# Shaping a nanobody against the regulator Xre

How do you grip a surface where charged and oily side chains sit side by side? That is the problem posed by our target, Xre, a helix-turn-helix transcriptional regulator from Bacillales. The site mixes lysines and acidic residues with leucines and phenylalanines, so a binder must cover hydrophobic surface without stranding charges away from water.

Here is the target: MYGNRLSSLRKKKGLSQQELTNLLKLNRSTYSRYETEATEPDYDTLLKLAKFHDVSVDYLLGNTESTTVNVAGQEIELNKTELKVFNEIKKHPIMFHDLQSDPEKKIKELISMWEYTKKIRDEYEKELDPDDDGMEPLPDKE

And here is the starting nanobody: QVQLQESGGGLVQPGGSLRLSCAASGTILSLRFLGWYRQAPGKERELVASITRNDFANYAESVEGRFTISRDNVKNTLYLQMNSLKPEDTAMYYCRDFDYNSWGQGTQVTVSS

Predicted starting complex, target first:
Amino acid sequence: MYGNRLSSLRKKKGLSQQELTNLLKLNRSTYSRYETEATEPDYDTLLKLAKFHDVSVDYLLGNTESTTVNVAGQEIELNKTELKVFNEIKKHPIMFHDLQSDPEKKIKELISMWEYTKKIRDEYEKELDPDDDGMEPLPDKE
Amino acid sequence: QVQLQESGGGLVQPGGSLRLSCAASGTILSLRFLGWYRQAPGKERELVASITRNDFANYAESVEGRFTISRDNVKNTLYLQMNSLKPEDTAMYYCRDFDYNSWGQGTQVTVSS
């Protein structure tokens, strides 16, 4: 469980195990065993990994599906699905910045547009566009 | 579209200092996981510094104590302050936005005796 989470978080940043362990002063072969769950990290190592990945220790250990994010000094807890949505929105900084200026109004506009595009998509019954190239959100697909 | 532009490289003597800058458009750097990489001729690229969204900085052992990563939210710019430069620091330096997997064009740092 936690090994898959460690691997997923590292790959999301596009880091090799060597790059991550060099940066965090961890032994690479031991870290590889954390990802396969052959060896458990100690508390100090867990804390370092959680801090680096900006997630809770509870999330890393599988005690919760939610993670926290820091927004303006406030820790906000998000479940796995909510976090995925939040991270995807952040990939679109022009839209994200625009939303911040009048969030209530602009979210309503986005909802209307989303409903419209969903209506069009449903009418055409499009097959999946499967560019789920390991970095995209659509599957558990990266 | 995210665009990253490095600057501040140059020729410097051993023991000298340089400050690299990475200016961004199309993204808000204060919300990003960011890093600096370097690649010396004939070597693989190396991640030398990173900074999380909460300003938690990490450094490769080869540069710790000499390099400092930081960012300026007003200027939307990532920095790498490099002090006590050594000839082995000679490389092309790149900034990277990990969330977008975006890279700059690079800036050359040359430390020659």

Numbering runs sequentially along each chain, without an antibody scheme. Every structure and effect we discuss comes from computational prediction and assessment of the interface, rather than from measurement.

## T52P/F98S

For the T52P/F98S variant, the predicted binding affinity declines. Proline constrains the backbone of the binder's CDR2 loop, and serine removes a ring from CDR3. Neither this variant nor the start has a reliable placement on Xre, so contacts cannot explain the difference. We keep the start.

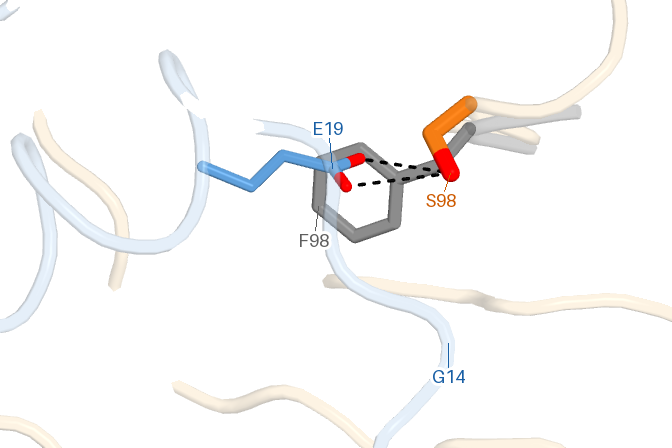
F98S near target Gly14 and Glu19, with the old binder laid onto the new pose; the old side chain is gray, the new one orange and the target's residues blue. Only one of the repeated predictions is pictured each time, with dashes for its possible hydrogen bonds; the text goes by what most predictions agree on, which may be fewer bonds.

## N58F/Y100S

Judged against the start, N58F/Y100S confers improved predicted binding, and we now have a defined pose. In CDR2, Phe58 nestles against target Leu23, Leu24, Lys51 and Phe52, while Ser100 in CDR3 finds no consistent partner. A ring plausibly suits that largely hydrophobic patch better than asparagine's amide, though losing the tyrosine may also matter. We carry both forward.

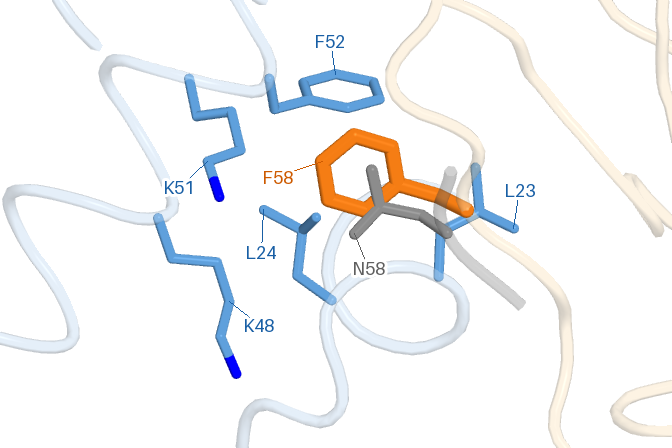
N58F beside target Leu23, Leu24, Lys48, Lys51 and Phe52.

## L31I

Binding-wise, the L31I variant is essentially unchanged in the prediction. Leu31 in CDR1 has no stable contact, whereas isoleucine reaches target Phe96, and binder Phe33 picks up target Phe52. The added contacts bring no clear benefit, so leucine stays.

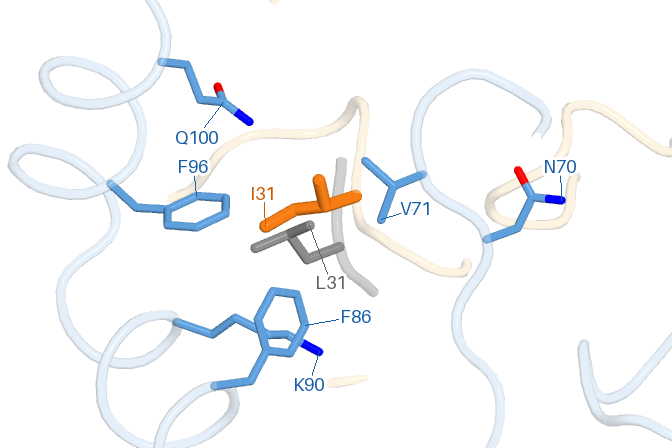
L31I with target Val71, Phe86, Lys90 and Phe96.

## T52E

Carrying T52E, the nanobody is predicted to be a far weaker binder than the best design so far. Its CDR2 Thr52 rests against target Phe52, and with glutamate the pose becomes uncertain. A longer, charged side chain probably fits poorly against that ring and is costly to strip of water. We keep threonine.

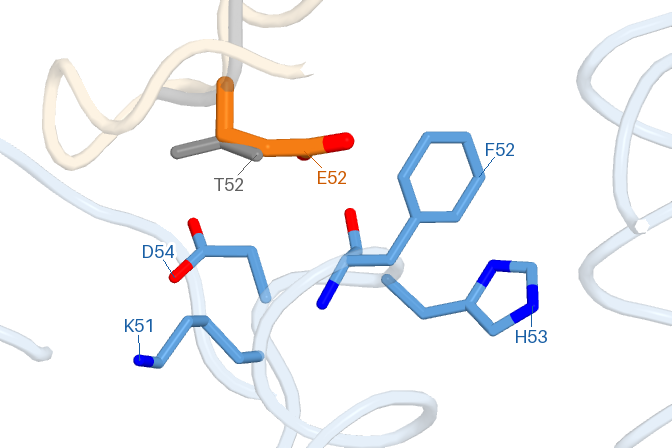
T52E laid onto the earlier pose, near target Lys51, Phe52, His53 and Asp54.

## F33N/R96Y

For the F33N/R96Y variant, the computed affinity declines. In CDR1, Phe33 touches target Lys13, His53 and Asp54; asparagine keeps only Lys13. In CDR3, Arg96 hydrogen-bonds to that lysine's backbone, while tyrosine merely grazes the residue. The binder also moves. Either loss could contribute, and we adopt neither substitution.

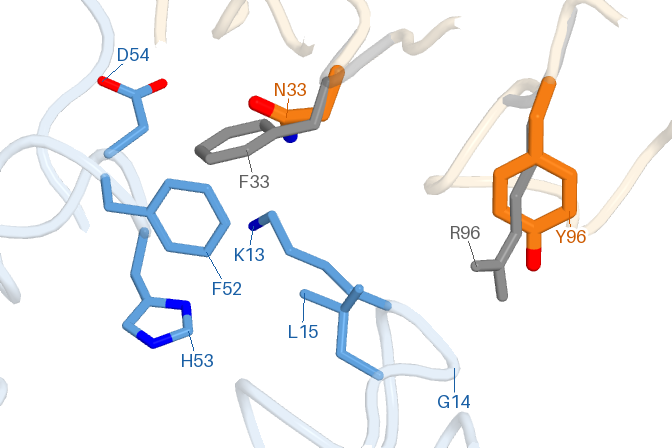
F33N/R96Y around target Lys13, Phe52, His53 and Asp54.

## F33W/F56L

Judged against the best design so far, F33W/F56L confers sharply diminished predicted binding. Tryptophan enlarges the ring facing target Lys13, His53 and Asp54, and leucine replaces the CDR2 ring lying against target Lys51. No dependable pose remains. Crowding at one position or poorer packing at the other could be responsible, and we leave both behind.

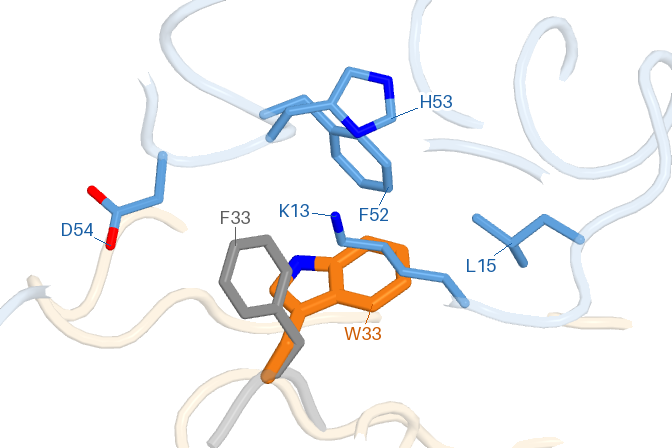
F33W laid onto the earlier pose, near target Lys13, His53 and Asp54.

## S30T/F58L

Binding-wise, the S30T/F58L variant is severely impaired in the model, and its placement is unclear. Ser30 in CDR1 has no regular partner, whereas binder Phe58 covers the patch around target Leu23 and Phe52. Suspicion therefore falls on leucine, hydrophobic but without a broad, flat face, although the pair cannot prove it. We keep neither.

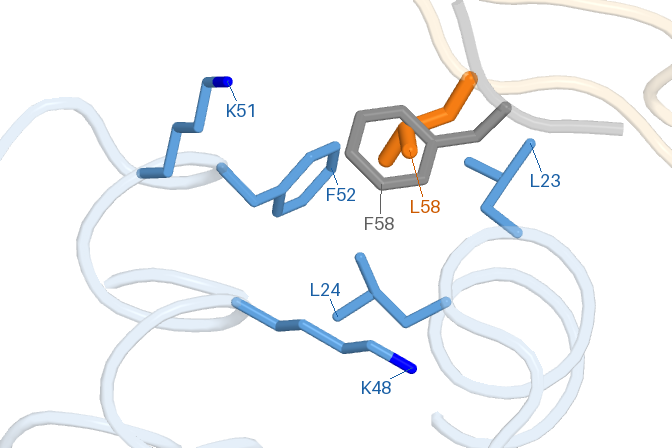
F58L beside target Leu23, Leu24, Lys51 and Phe52.

## R53K

Carrying R53K, the nanobody is expected to bind about as well as the best design so far. The pose shifts, but at this CDR2 position lysine, like arginine, lies against target Asp54 and forms a salt bridge with it. Either positive group seems to serve, and arginine stays.

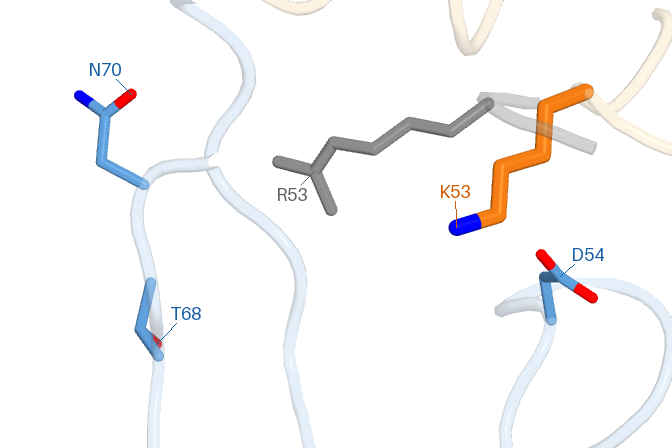
R53K with target Asp54, Thr68 and Asn70.

## R53S/N54R

For the R53S/N54R variant, the predicted affinity improves. Notice how these CDR2 neighbors trade jobs. Before, binder Arg53 makes the salt bridge to target Asp54, and binder Asn54 makes a hydrogen bond to it. Afterward, in an adjusted pose, Ser53 supplies the hydrogen bond and Arg54 the salt bridge and packing. The charge may simply be better placed one residue along. Both substitutions go forward.

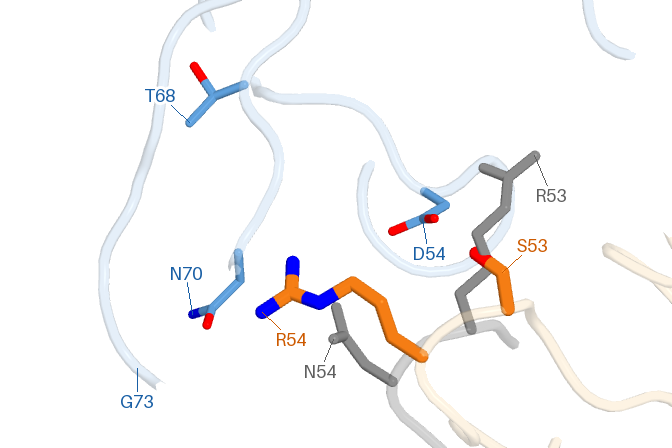
R53S/N54R with target Asp54, Thr68, Asn70 and Gly73.

## F58W/F98M

Judged against this new best design, F58W/F98M confers much weaker modelled binding, with no trustworthy pose. Tryptophan may be too bulky for the patch around target Leu23 and Phe52. Equally, flexible methionine may be a poor replacement for the CDR3 ring that meets target Lys13 and Leu15. Both phenylalanines stay.

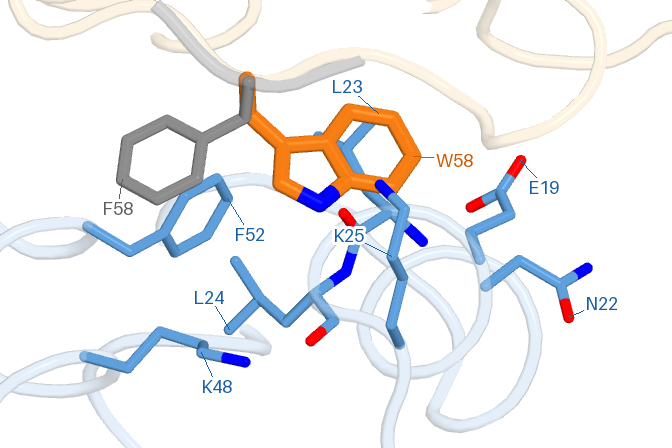
F58W laid onto the earlier pose, near target Leu23, Leu24 and Phe52.

## F33V/F98V

Binding-wise, the F33V/F98V variant is predicted to be greatly impaired. Binder Val33 keeps target Asp54 but loses Lys13 and His53, while binder Val98 keeps target Lys13 and trades Leu15 for Lys12.

As the nanobody repositions, its Ile28 and Leu31 gain target Phe96, and its Tyr37 hydrogen-bonds to the backbone of target Lys13. But binder Thr52, Phe58 and Tyr59 let go of target Phe52, Leu23 and Lys25, respectively. The losses apparently outweigh the gains, and we set this pair aside.

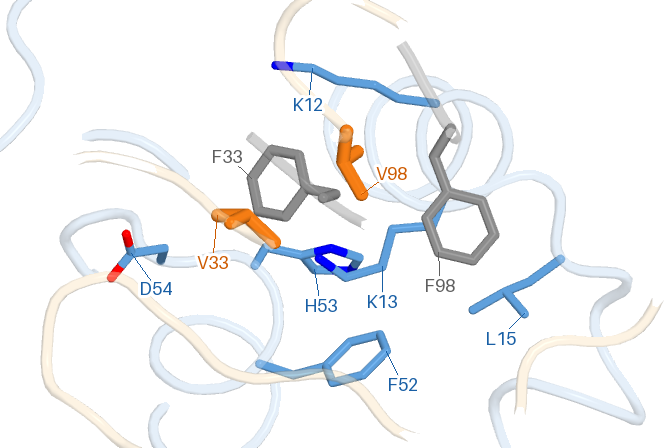
F33V/F98V among target Lys12, Lys13, Leu15 and Asp54.

## F56I/F58R

Carrying F56I/F58R, the nanobody is predicted to bind far more weakly, and it lacks a settled pose. Isoleucine removes the ring against target Lys51, and arginine brings positive charge to a hydrophobic patch bordered by that same lysine. Either could be costly, and neither is retained.

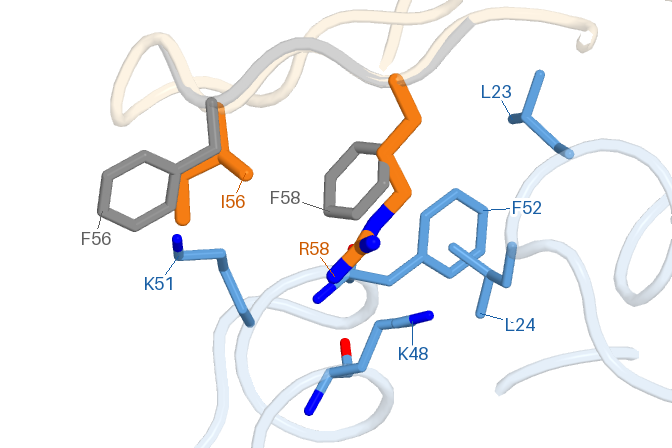
F56I/F58R laid onto the earlier pose, near target Leu23, Leu24, Lys51 and Phe52.

## F33V

For the F33V variant, the computed affinity improves. Valine keeps target Lys13 and gives up His53 and Asp54. Meanwhile binder Ile28 reaches target Phe96, binder Leu31 meets target Val71, and binder Arg32 hydrogen-bonds to the backbone of target Lys90. The smaller side chain may permit the shift in pose that brings CDR1 into play, and we keep it.

This variant differs from F33V/F98V only at binder position 98, so that earlier drop points to F98V.

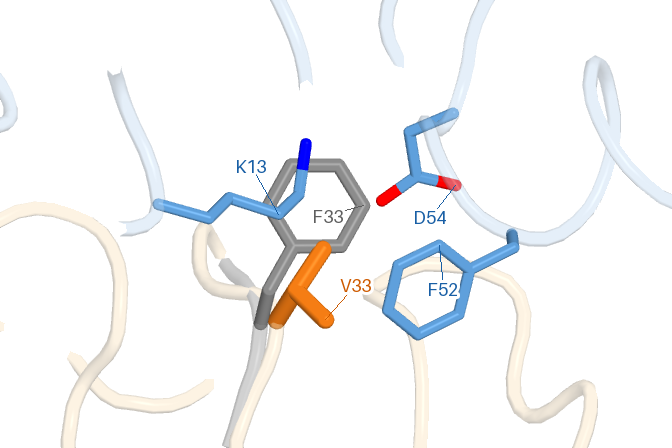
F33V near target Lys13, Phe52 and Asp54, with the old binder laid onto the new pose.

## G26D/S53T

Judged against the best design so far, G26D/S53T confers improved predicted binding. In CDR1, Gly26 has a backbone hydrogen bond with target Ile94; Asp26 instead leans on target Pro93. Binder Thr27 now touches that proline and bonds to the backbone of target Ile94, though binder Arg32 loses its packing against target Lys90.

In CDR2, Thr53 preserves serine's hydrogen bonds to target Asp54 and adds packing, plausibly through its methyl group. We cannot divide the credit, and both go forward.

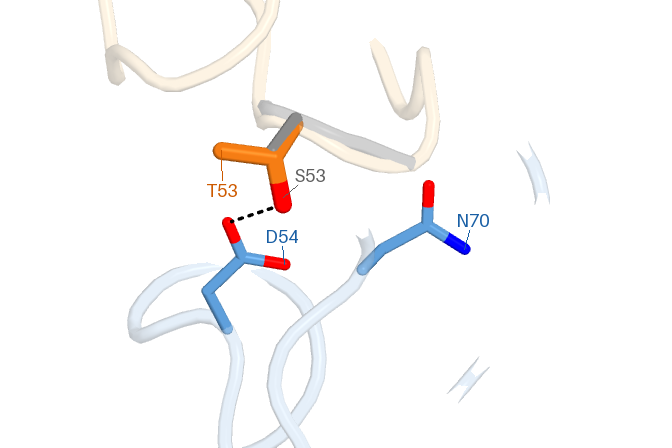
S53T beside target Asp54 and Asn70.

## T27I/T52L

Binding-wise, the T27I/T52L variant is heavily impaired in the prediction, leaving no credible pose. Isoleucine lacks the hydroxyl that binder Thr27 offers the backbone of target Ile94. Leucine, like glutamate earlier, may be too long to sit against target Phe52. We retain both threonines.

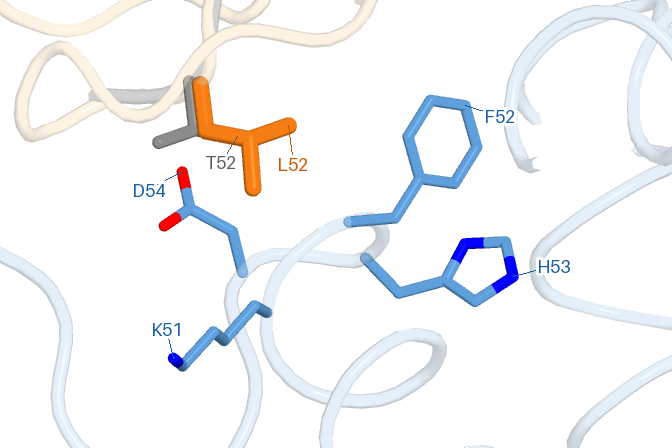
T52L laid onto the earlier pose, near target Lys51, Phe52, His53 and Asp54.

## L31D/Y59W

Carrying L31D/Y59W, the nanobody is expected to be a much weaker binder. Its Leu31 now lies among target Val71, Ile94 and Leu99. Aspartate leaves that cluster for target Lys90, and binder Asp26 and Thr27 lose their hold on the target's Pro93–Ile94 segment. In CDR2, Trp59 preserves tyrosine's backbone hydrogen bond to target Lys25. That makes the new charge the likelier cause, though it is not tested alone. We keep neither.

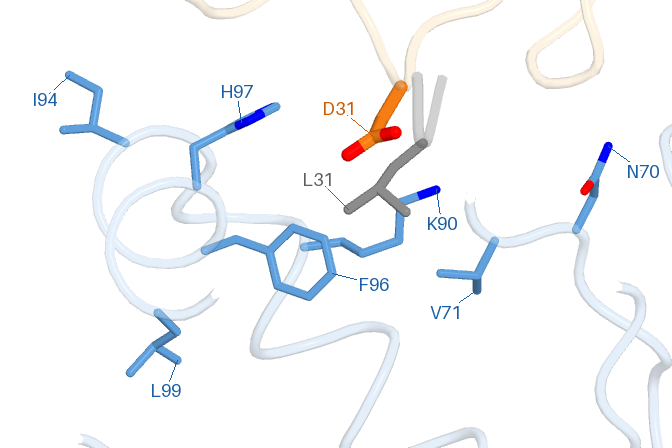
L31D among target Val71, Lys90, Ile94 and Leu99.

## What Xre wants from a binder

The best design overall carries G26D/F33V/R53T/N54R/N58F/Y100S. It has a confidently modelled interface and is predicted to bind far better than the start.

Here is its sequence: QVQLQESGGGLVQPGGSLRLSCAASDTILSLRVLGWYRQAPGKERELVASITTRDFAFYAESVEGRFTISRDNVKNTLYLQMNSLKPEDTAMYYCRDFDSNSWGQGTQVTVSS

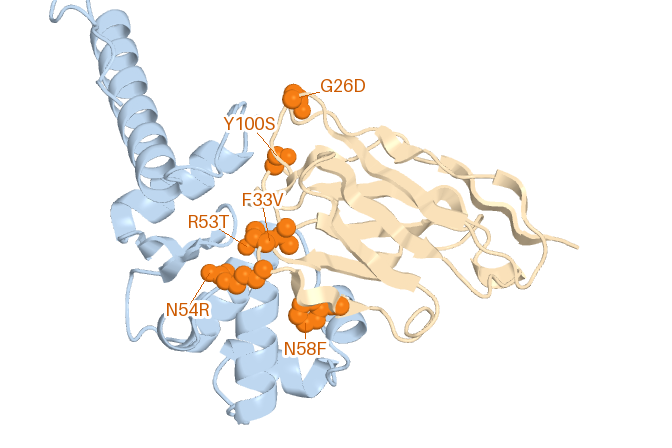
The whole final complex, with the target pale blue, the binder pale orange and side chains that differ from the start as orange spheres.

First, the predictions favor phenylalanine where the target offers leucines and the hydrocarbon stems of lysines. Binder Phe58 covers target Leu23, Leu24, Lys51 and Phe52, binder Phe56 adjoins target Lys51, and binder Phe98 meets target Lys13 and Leu15. The evidence is cleanest for position 98, since the others change only in pairs.

Second, they favor a small hydroxyl residue at binder position 53 and arginine at 54, both engaging target Asp54. In the final model, that arginine also forms a salt bridge with target Glu75 and hydrogen-bonds to target Thr68.

Third, they favor a compact valine at binder position 33 and a hydrophobic side chain at 31. Binder Thr27, Ile28, Arg32 and Arg96 add hydrogen bonds to the target's backbone, while binder Glu64 and Asp99 pair with target Lys25 and Lys90.

As for what to avoid, the predictions disfavor glutamate at binder position 52 and valine at 98. Less directly, paired substitutions warn against proline or leucine at 52, aspartate at 31, and leucine, tryptophan or arginine at 58. The favored binder meets Xre's oily patches with side chains of matching size and puts its charges where they can find partners.